# Designing a minibinder against AlpA

An arginine, long and positively charged, sits in a loop beside a helical surface rich in alanine, valine and leucine. This site belongs to the target, the putative DNA-binding transcriptional regulator AlpA from Roseospira goensis. All structures and binding changes here are computed predictions, not laboratory measurements.

Target sequence: MIPGPHDTRASRAGDIAPLLVDIPTTCRLTGKSRTYIYDHLDQFRSALIGRTRMIDYRSIREWVDRQLAEAGHAPATTPPAPTITPDLIAAAEAVAMSPRAMGDARALALRVLDLAGQDGEAAR

Starting binder, 63 residues: SSSKKISEAIQENLSRVLKLVNLIERVIKEGNLSPETSRDLREAARRALRAVLRDIEEELASQ

Predicted structure:
């Protein structure tokens, strides 16, 4: 049986995509050693949070896509991306809510949120 | 001695606006927006960056 995504019996990080993952999880996701990950940290977005090195999950996905593209493969499945992505909405909300974001910076953020509302209404 | 540092509030605002602008450019490069919307967003992004840079210049001039 080659199940679709709904037939997968185990939850995956892809079903609930965490924003940050630790180094052991990065190793499992990439198939690379801990030493490799630390030697190539510049290929990922990472930060120390408390005393733990955390890696941006999306940067791991981007890294995997780059490796597959260099090998001549497209990602196995790529769902259609919405025009206004959730990351873009969150970034616009952060600017709009900032007390320093006035004038043109706030206007940019509100324009993005307006576009997101148009996409949401169209999807209904 | 004079400090050339901008306040944390201005640094945080710069970071937020840069992230927003970078994500906008990614969406434009993906080609999911009309050419008119893309042009308007790029122009709005330029104005937003200029506003943040003006805030930085004014902070530095006040020191």
């Amino acid at each position: 049986m080659i199940p679709g995504p709904h037939d997968t019996r185990a939850s995956r990080a892809g079903d609930i995509a965490p924003l940050l993952v630790d180094i052991p999880t990065t190793c499992r996701l990439t198939g690379k050693s801990r030493t490799y990950i630390y030697d190539h940290l510049d290929q990922f977005r990472s930060a120390l949070i408390g005393r733990t090195r955390m890696i941006d999950y999306r940067s791991i996905r981007e890294w995997v896509d780059r490796q597959l593209a260099e090998a001549g493969h497209a990602p196995a499945t790529t769902p259609p991306a919405p025009t206004i992505t959730p990351d873009l909405i969150a970034a616009a909300e952060a600017v709009a809510m900032s007390p320093r974001a006035m004038g043109d910076a706030r206007a940019l953020a509100l324009r993005v949120l307006d576009l997101a509302g148009q996409d949401g209404e169209a999807a209904r | 001695s004079s400090s050339k540092k901008i306040s944390e509030a201005i640094q945080e605002n710069l970071s937020r606006v840069l992230k927003l602008v970078n994500l906008i450019e990614r969406v434009i490069k993906e080609g999911n927006l009309s050419p008119e919307t893309s042009r308007d967003l790029r122009e709005a992004a330029r104005r937003a960056l200029r506003a943040v840079l003006r805030d930085i210049e004014e902070e530095l001039a006040s020191q």

The binder meets the target with two helices and a loop. In its first helix, Ala9 and Asn13 lie against that arginine, target Arg100, while Arg16, Val17, Leu20, Leu23, Ile24 and Val27 follow the target's helical surface. Binder Leu33, in the loop, meets target Thr83. The second helix faces target Asp104, Ala105, Leu108 and Leu115.

Every mutation is in the binder. Each variant is made from, and compared with, the best design up to that point, called the template.

## Variant 1

Q: Are p.Arg16Pro, p.Leu33Pro and p.Ala44Asn together harmful or helpful?

A: Very harmful, the prediction says. Binder Arg16 rests against target Ala94 and hydrogen-bonds to target Ser98, whereas proline only grazes target Val95 and tends to disrupt a helix. Binder Pro33 gives up the loop's contact with target Thr83, and Asn44 makes only faint contacts. A new salt bridge from binder Asp40 to target Arg111 evidently does not compensate. No one mutation can be blamed.

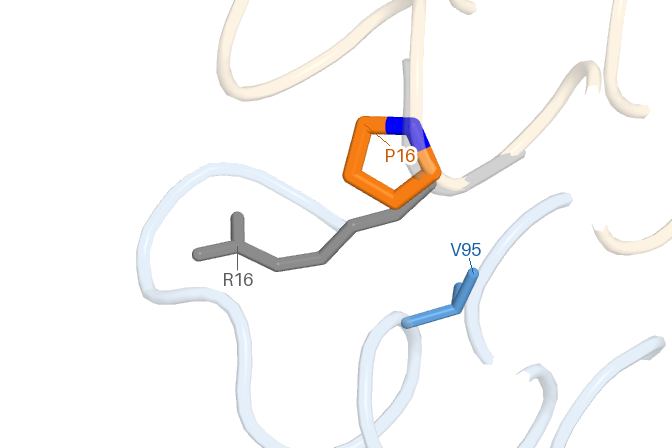
Position 16 in p.Arg16Pro is shown near target Val95, with the old side chain gray, the new one orange and the target blue. Here and below, any dashes link polar atoms that lie close in one sampled model; some don't hold up in repeat predictions, and the text doesn't count them.

## Variant 2

Q: Give a verdict on p.Ala9Glu: tighter, looser, or the same binding?

A: About the same, as modelled. Both side chains lie against target Arg100 from the first helix. Glutamate could pair with that positive charge, but no salt bridge appears, and binder Ala45 loses contact with target Leu108. The template stays.

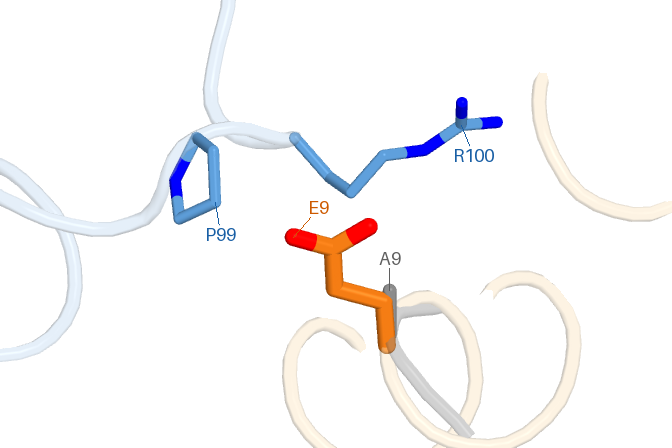
The p.Ala9Glu mutation is shown with target Pro99 and Arg100.

## Variant 3

Q: Judge the p.Asn32Lys variant: does predicted binding drop?

A: No, it holds steady. In the binder's loop, asparagine skims target Pro82 and Thr83, while the longer lysine settles against Thr83. That extra contact seems to count for little, and the mutation is not kept.

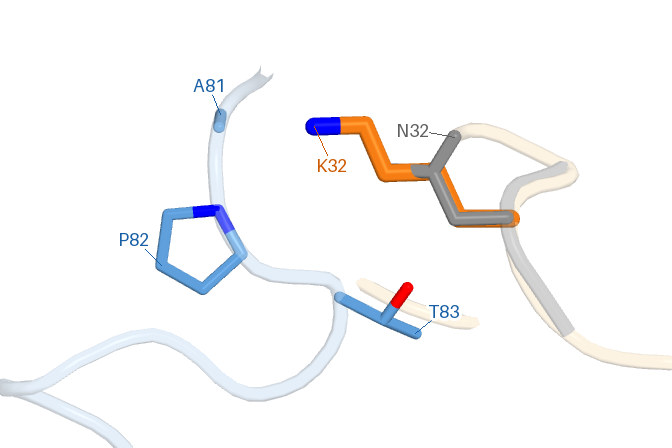
Here p.Asn32Lys appears with target Ala81, Pro82 and Thr83.

## Variant 4

Q: Is the binder worse than the template after p.Val17Ile, p.Asn32Gln and p.Leu41Val?

A: Yes, it is predicted to bind much worse. Binder Ile17 keeps target Val95 and adds Ala105, while Gln32 remains a glancing contact. In the second helix, the shorter Val41 only brushes target Leu115, which leucine meets fully. The binder also shifts on the target. Lost hydrophobic contact may contribute, but the three effects cannot be separated.

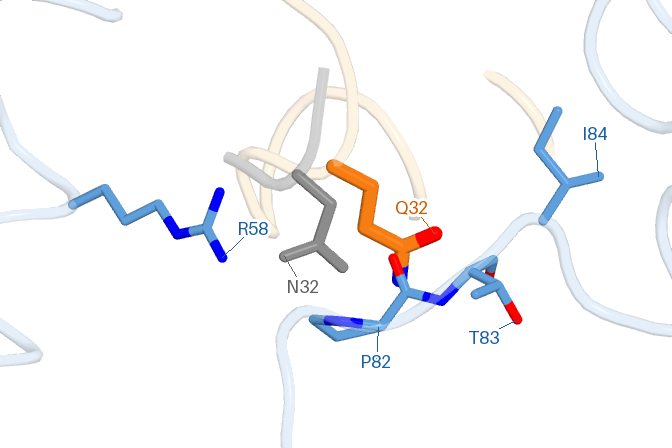
The p.Asn32Gln mutation is drawn with target Arg58, Pro82, Thr83 and Ile84.

## Variant 5

Q: Do p.Leu20Tyr, p.Leu41Pro and p.Ala45Glu harm or help?

A: They do great harm to predicted binding. The complex cannot be modelled reliably, so only the old contacts offer clues. Binder Leu20 nestles among target Ala91, Ala92, Val95, Leu108 and Ala109, where tyrosine may be too large. Binder Pro41 could distort the second helix, and Glu45 puts a charge where alanine meets target Leu108.

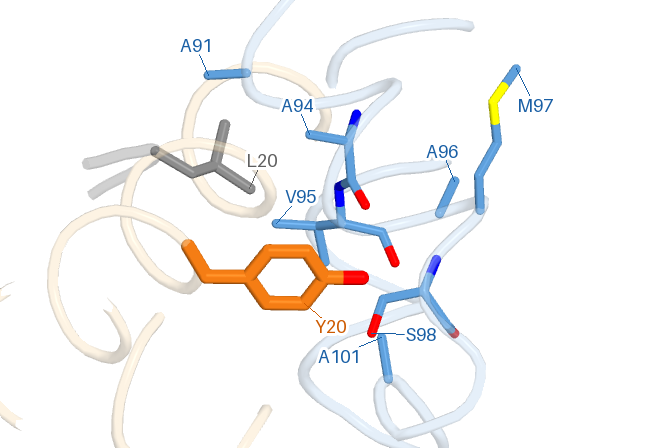
An overlay on the template's pose shows p.Leu20Tyr near target Ala91, Ala94 and Val95.

## Variant 6

Q: What is the verdict on p.Leu23Phe: tighter, looser, or the same?

A: Far looser, by prediction. Binder Leu23, in the first helix, lies against target Asp87 and Leu88. With phenylalanine, no dependable binding position emerges. Both residues are hydrophobic, so this lone mutation suggests that shape matters: a broad, rigid ring may not fit where a branched chain does.

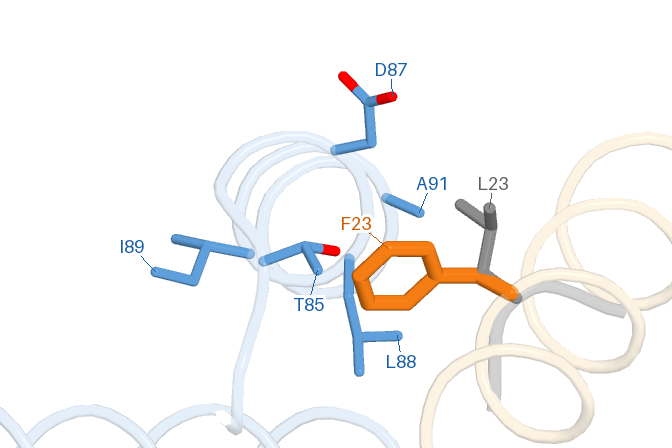
An overlay on the template's pose shows p.Leu23Phe near target Asp87, Leu88 and Ala91.

## Variant 7

Q: Judge p.Arg16Val: does binding to the target drop?

A: Yes, it drops steeply in the prediction. Valine touches target Val95 but loses arginine's contact with target Ala94 and hydrogen bond to Ser98. Binder Val17 also leaves target Val95, although binder Asn13 gains target Met102. Here position 16 is changed alone, and arginine's reach and hydrogen-bonding tip appear to matter.

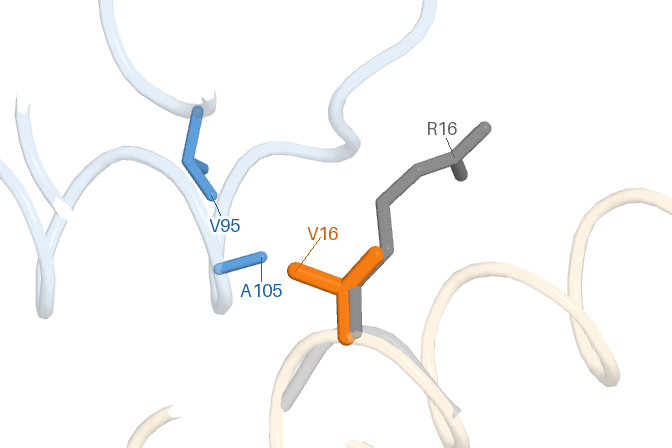
The p.Arg16Val mutation is shown with target Val95 and Ala105.

## Variant 8

Q: Do p.Ile24Glu, p.Arg26His and p.Leu41Phe leave a worse binder than the template?

A: Yes, it is expected to bind far worse. Its placement is too uncertain to read new contacts. Binder Ile24 normally meets target Leu108 and Val112, an oily surface poorly suited to glutamate. Binder Phe41 may crowd target Leu115, while binder Arg26 has no consistent contact to lose. The first two explanations are plausible, but neither is isolated.

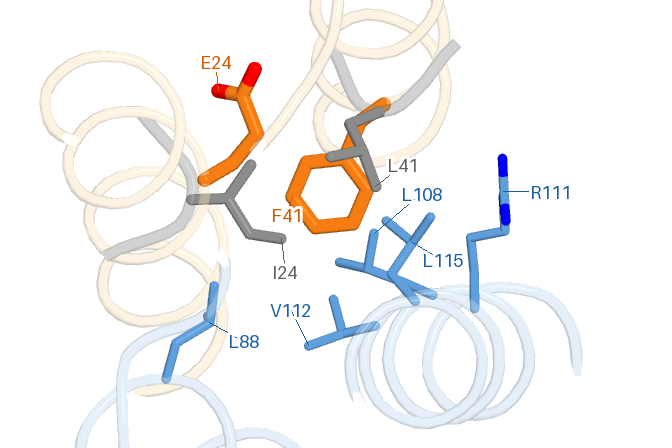
An overlay on the template's pose shows p.Ile24Glu and p.Leu41Phe with target Leu108, Val112 and Leu115.

## Variant 9

Q: Is the combination of p.Ile24Met, p.Asn32Leu and p.Ala51Ile harmful or helpful?

A: Very harmful, apparently, for predicted binding. No trustworthy complex results. Methionine at binder position 24 is hydrophobic but lacks the branched shape that meets target Leu108 and Val112. Binder Ile51 adds bulk where alanine just reaches target Asp104, and Leu32 replaces a light loop contact. The cause remains open.

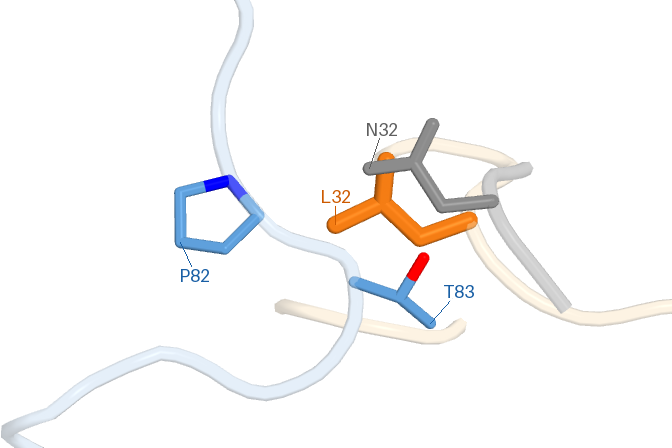
An overlay on the template's pose shows p.Asn32Leu beside target Pro82 and Thr83.

## Variant 10

Q: Give a verdict on p.Asn13His: tighter, looser, or unchanged?

A: Tighter, as modelled. From the first helix, asparagine meets only target Arg100. Histidine lies against target Ser98, Arg100 and Ala101 and hydrogen-bonds to Ser98. Binder Arg16 also gains a hydrogen bond to the backbone of target Ala94 and contact with Val95. A ring that offers both a flat face and polar atoms seems to suit this target loop. This variant becomes the template.

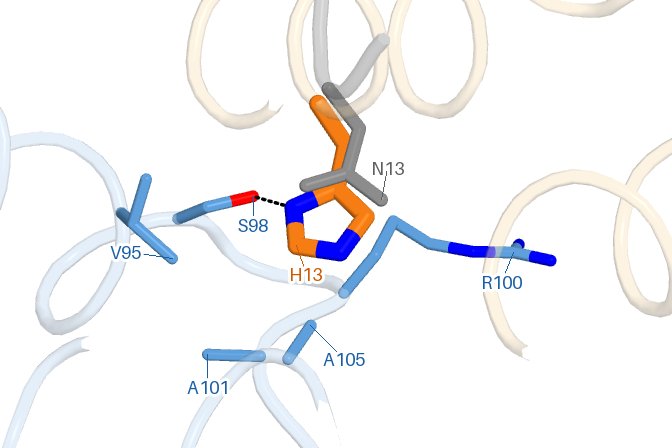
The p.Asn13His mutation is drawn with target Ser98, Arg100 and Ala101.

## Variant 11

Q: Judge the p.Lys29Arg variant: does predicted binding fall?

A: No, it stays level. Neither side chain makes lasting contact with the target from this spot late in the first helix, and the positive charge is preserved. The template is unchanged.

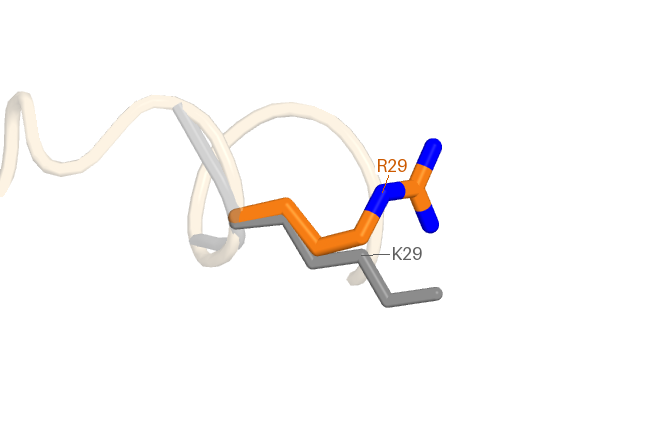
The p.Lys29Arg mutation is shown with no target residue near enough to draw.

## Variant 12

Q: Is the binder worse than the template after p.Asp40Glu?

A: No, it is predicted to bind about the same. In the second helix, aspartate scarcely reaches target Arg111, while the longer glutamate lies against it and forms a salt bridge. Binder Asp55 also pairs with target Arg100. Such bridges may gain little because they compete with water. The mutation is not kept.

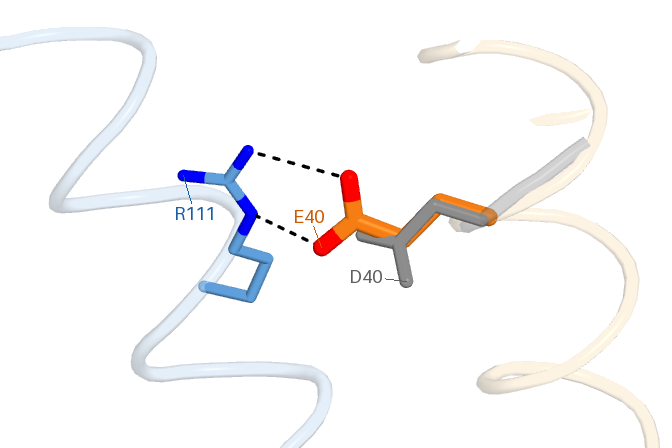
Here p.Asp40Glu appears with target Arg111.

## Variant 13

Q: Are p.Arg16Asp, p.Leu41His and p.Arg47Pro harmful or helpful?

A: Severely harmful, in the prediction. The binder finds no well-defined position. Aspartate is short and cannot donate binder Arg16's hydrogen bond to the backbone of target Ala94. Binder His41 brings polarity to target Leu115, and Pro47 removes the arginine lying against target Asp104 while probably straining the second helix. Any of these could contribute.

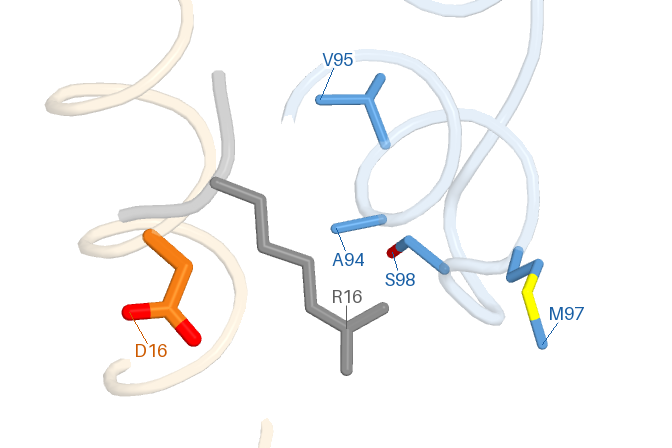
An overlay on the template's pose shows p.Arg16Asp with target Ala94, Val95 and Ser98.

## Variant 14

Q: Give a verdict on p.Ile10Thr, p.Val27Ser and p.Asn32Leu: tighter, looser, or the same?

A: Tighter, by prediction. In the first helix, binder Thr10 hydrogen-bonds to target Arg100, which isoleucine simply leans against, while Ser27 keeps little of valine's contact with target Leu88. In the loop, binder Leu32 makes a backbone-to-backbone hydrogen bond with target Thr83, and binder Leu33 leaves that residue.

The new hydrogen bonds may outweigh the lost contacts, though no single mutation can take credit. Leu32 also occurs in variant 9, so it guarantees nothing by itself. All three mutations join His13 in the new template.

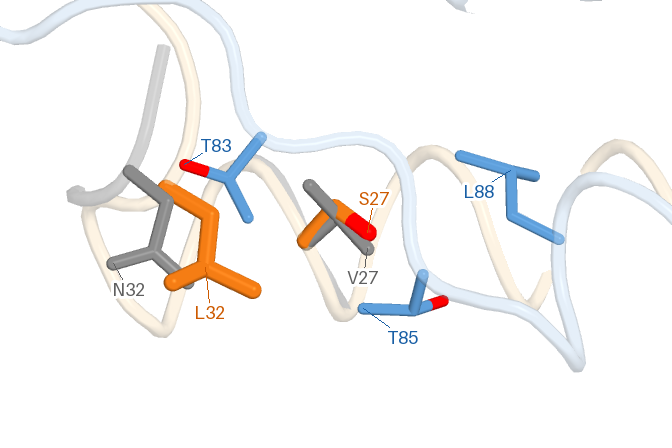
The p.Val27Ser and p.Asn32Leu mutations are shown with target Thr83, Thr85 and Leu88.

## Variant 15

Q: Judge p.Thr10Asp, p.Arg16Ile and p.Ile24Met together: does binding drop?

A: Yes, computed binding drops sharply. Binder Asp10 forms a salt bridge with target Arg100, but Ile16 retains only target Val95, losing Ala94 and Ser98. Binder Met24 merely brushes target Leu88 and Leu108 and misses Val112. The hydrogen bonds from binder Ser7 to target Arg100 and from binder Leu32 to target Thr83 also vanish. Variant 7 makes the loss of Arg16 a likely contributor.

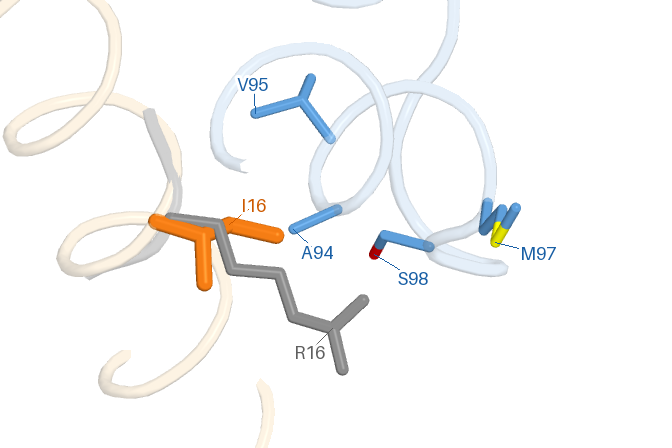
The p.Arg16Ile mutation is drawn with target Ala94, Val95, Met97 and Ser98.

## Variant 16

Q: Is the binder worse than the template after p.Ile24Met, p.Leu33Val and p.Ala48Met?

A: Yes, it is expected to bind much worse. The modelled arrangement is unreliable. Binder Ala48 lies close against target Ala105 and Leu108, perhaps leaving no room for methionine, and Val33 shortens the side chain that meets target Pro82. Met24 now features in three poor variants, which is suggestive, although it is never tried alone.

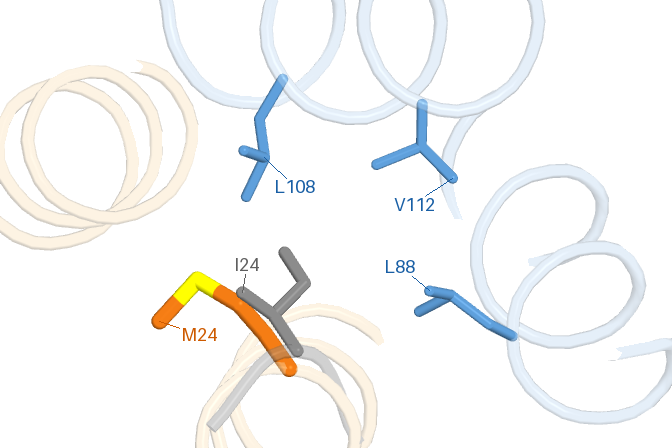
An overlay on the template's pose shows p.Ile24Met with target Leu88, Leu108 and Val112.

## Variant 17

Q: Do p.Ile6Arg, p.Ala51Glu and p.Asp55Glu harm or help?

A: They harm predicted binding. Unlike the lightly touching alanine, binder Glu51 hydrogen-bonds to the backbone of target Asp104 and Ala105, but it brings its negative charge close to that of Asp104. Binder Arg6 grazes the likewise positive target Arg100, and Glu55 makes no lasting contact. The hydrogen bonds from binder Ser7 and Leu32 are lost. Repulsion may offset the added contacts, though this is not isolated.

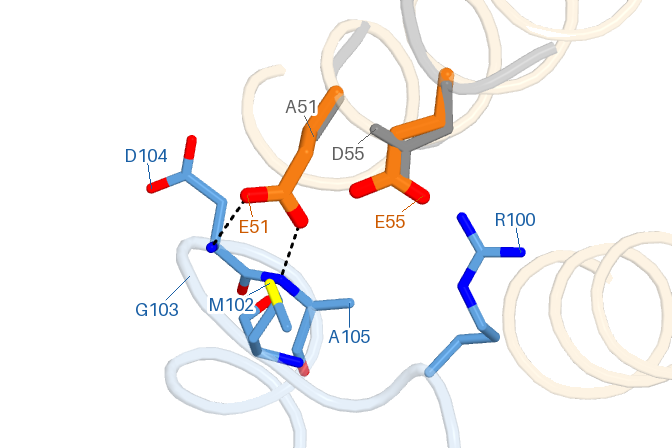
The p.Ala51Glu and p.Asp55Glu mutations are shown with target Arg100, Gly103, Asp104 and Ala105.

## Variant 18

Q: What is the verdict on p.Leu20Ile, p.Val21Ile and p.Ala48Glu: tighter, looser, or the same?

A: Much looser, as modelled. No convincing complex emerges. Isoleucine branches nearer the backbone than leucine, so binder Ile20 may fit the hydrophobic patch around target Val95 poorly. Binder Ile21 enlarges a residue that only skims target Leu108, and Glu48 places bulk and charge against target Ala105 and Leu108. Their shares of the loss are unknown.

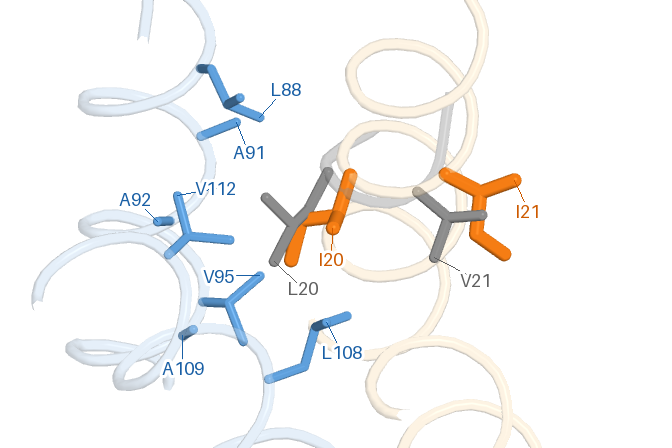
An overlay on the template's pose shows p.Leu20Ile and p.Val21Ile with target Ala91, Val95 and Leu108.

## The resulting design

Variant 14 is the best design overall, carrying p.Ile10Thr, p.Asn13His, p.Val27Ser and p.Asn32Leu. It is predicted to bind better than the starting binder, and its interface is modelled with confidence.

Final sequence: SSSKKISEATQEHLSRVLKLVNLIERSIKEGLLSPETSRDLREAARRALRAVLRDIEEELASQ

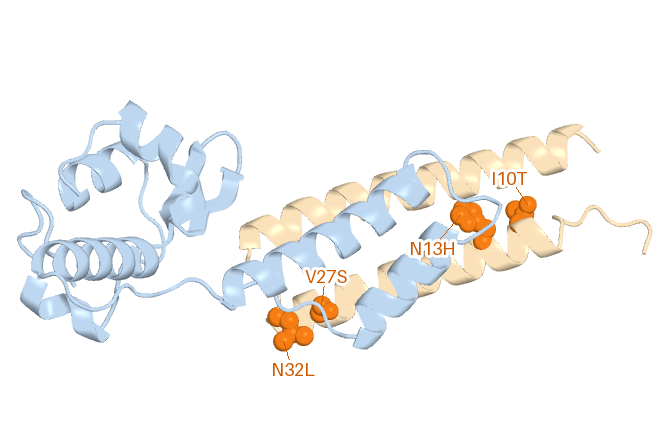
The whole final complex shows the target in pale blue, the binder in pale orange and the side chains that differ from the start as orange spheres.

## What this target wants from a binder

The predictions favor a closely fitted hydrophobic center. Binder Leu20 sits among target Ala91, Ala92, Val95, Leu108 and Ala109, flanked by binder Val17, Leu23 and Ile24. From the second helix, binder Leu41 covers target Leu115, small Ala48 fits against target Ala105 and Leu108, and Arg47 lies along target Asp104. Among these positions, only Leu23 is tested alone, so the others rest on contacts and combined mutations.

Around that center, they favor side chains that form hydrogen bonds. Binder His13 reaches target Ser98, and long Arg16 reaches the backbone of target Ala94, each supported by a single mutation. Binder Ser7 and Thr10 bond to target Arg100, while the backbone of binder Leu32 pairs with target Thr83.

They disfavor shortening binder Arg16 or placing an aromatic ring at position 23. Less certainly, they argue against reshaping positions 20, 24 and 41, enlarging Ala48, putting proline within the helices, and bringing like charges together. Extra salt bridges to target Arg100 or Arg111 bring no predicted gain in these variants.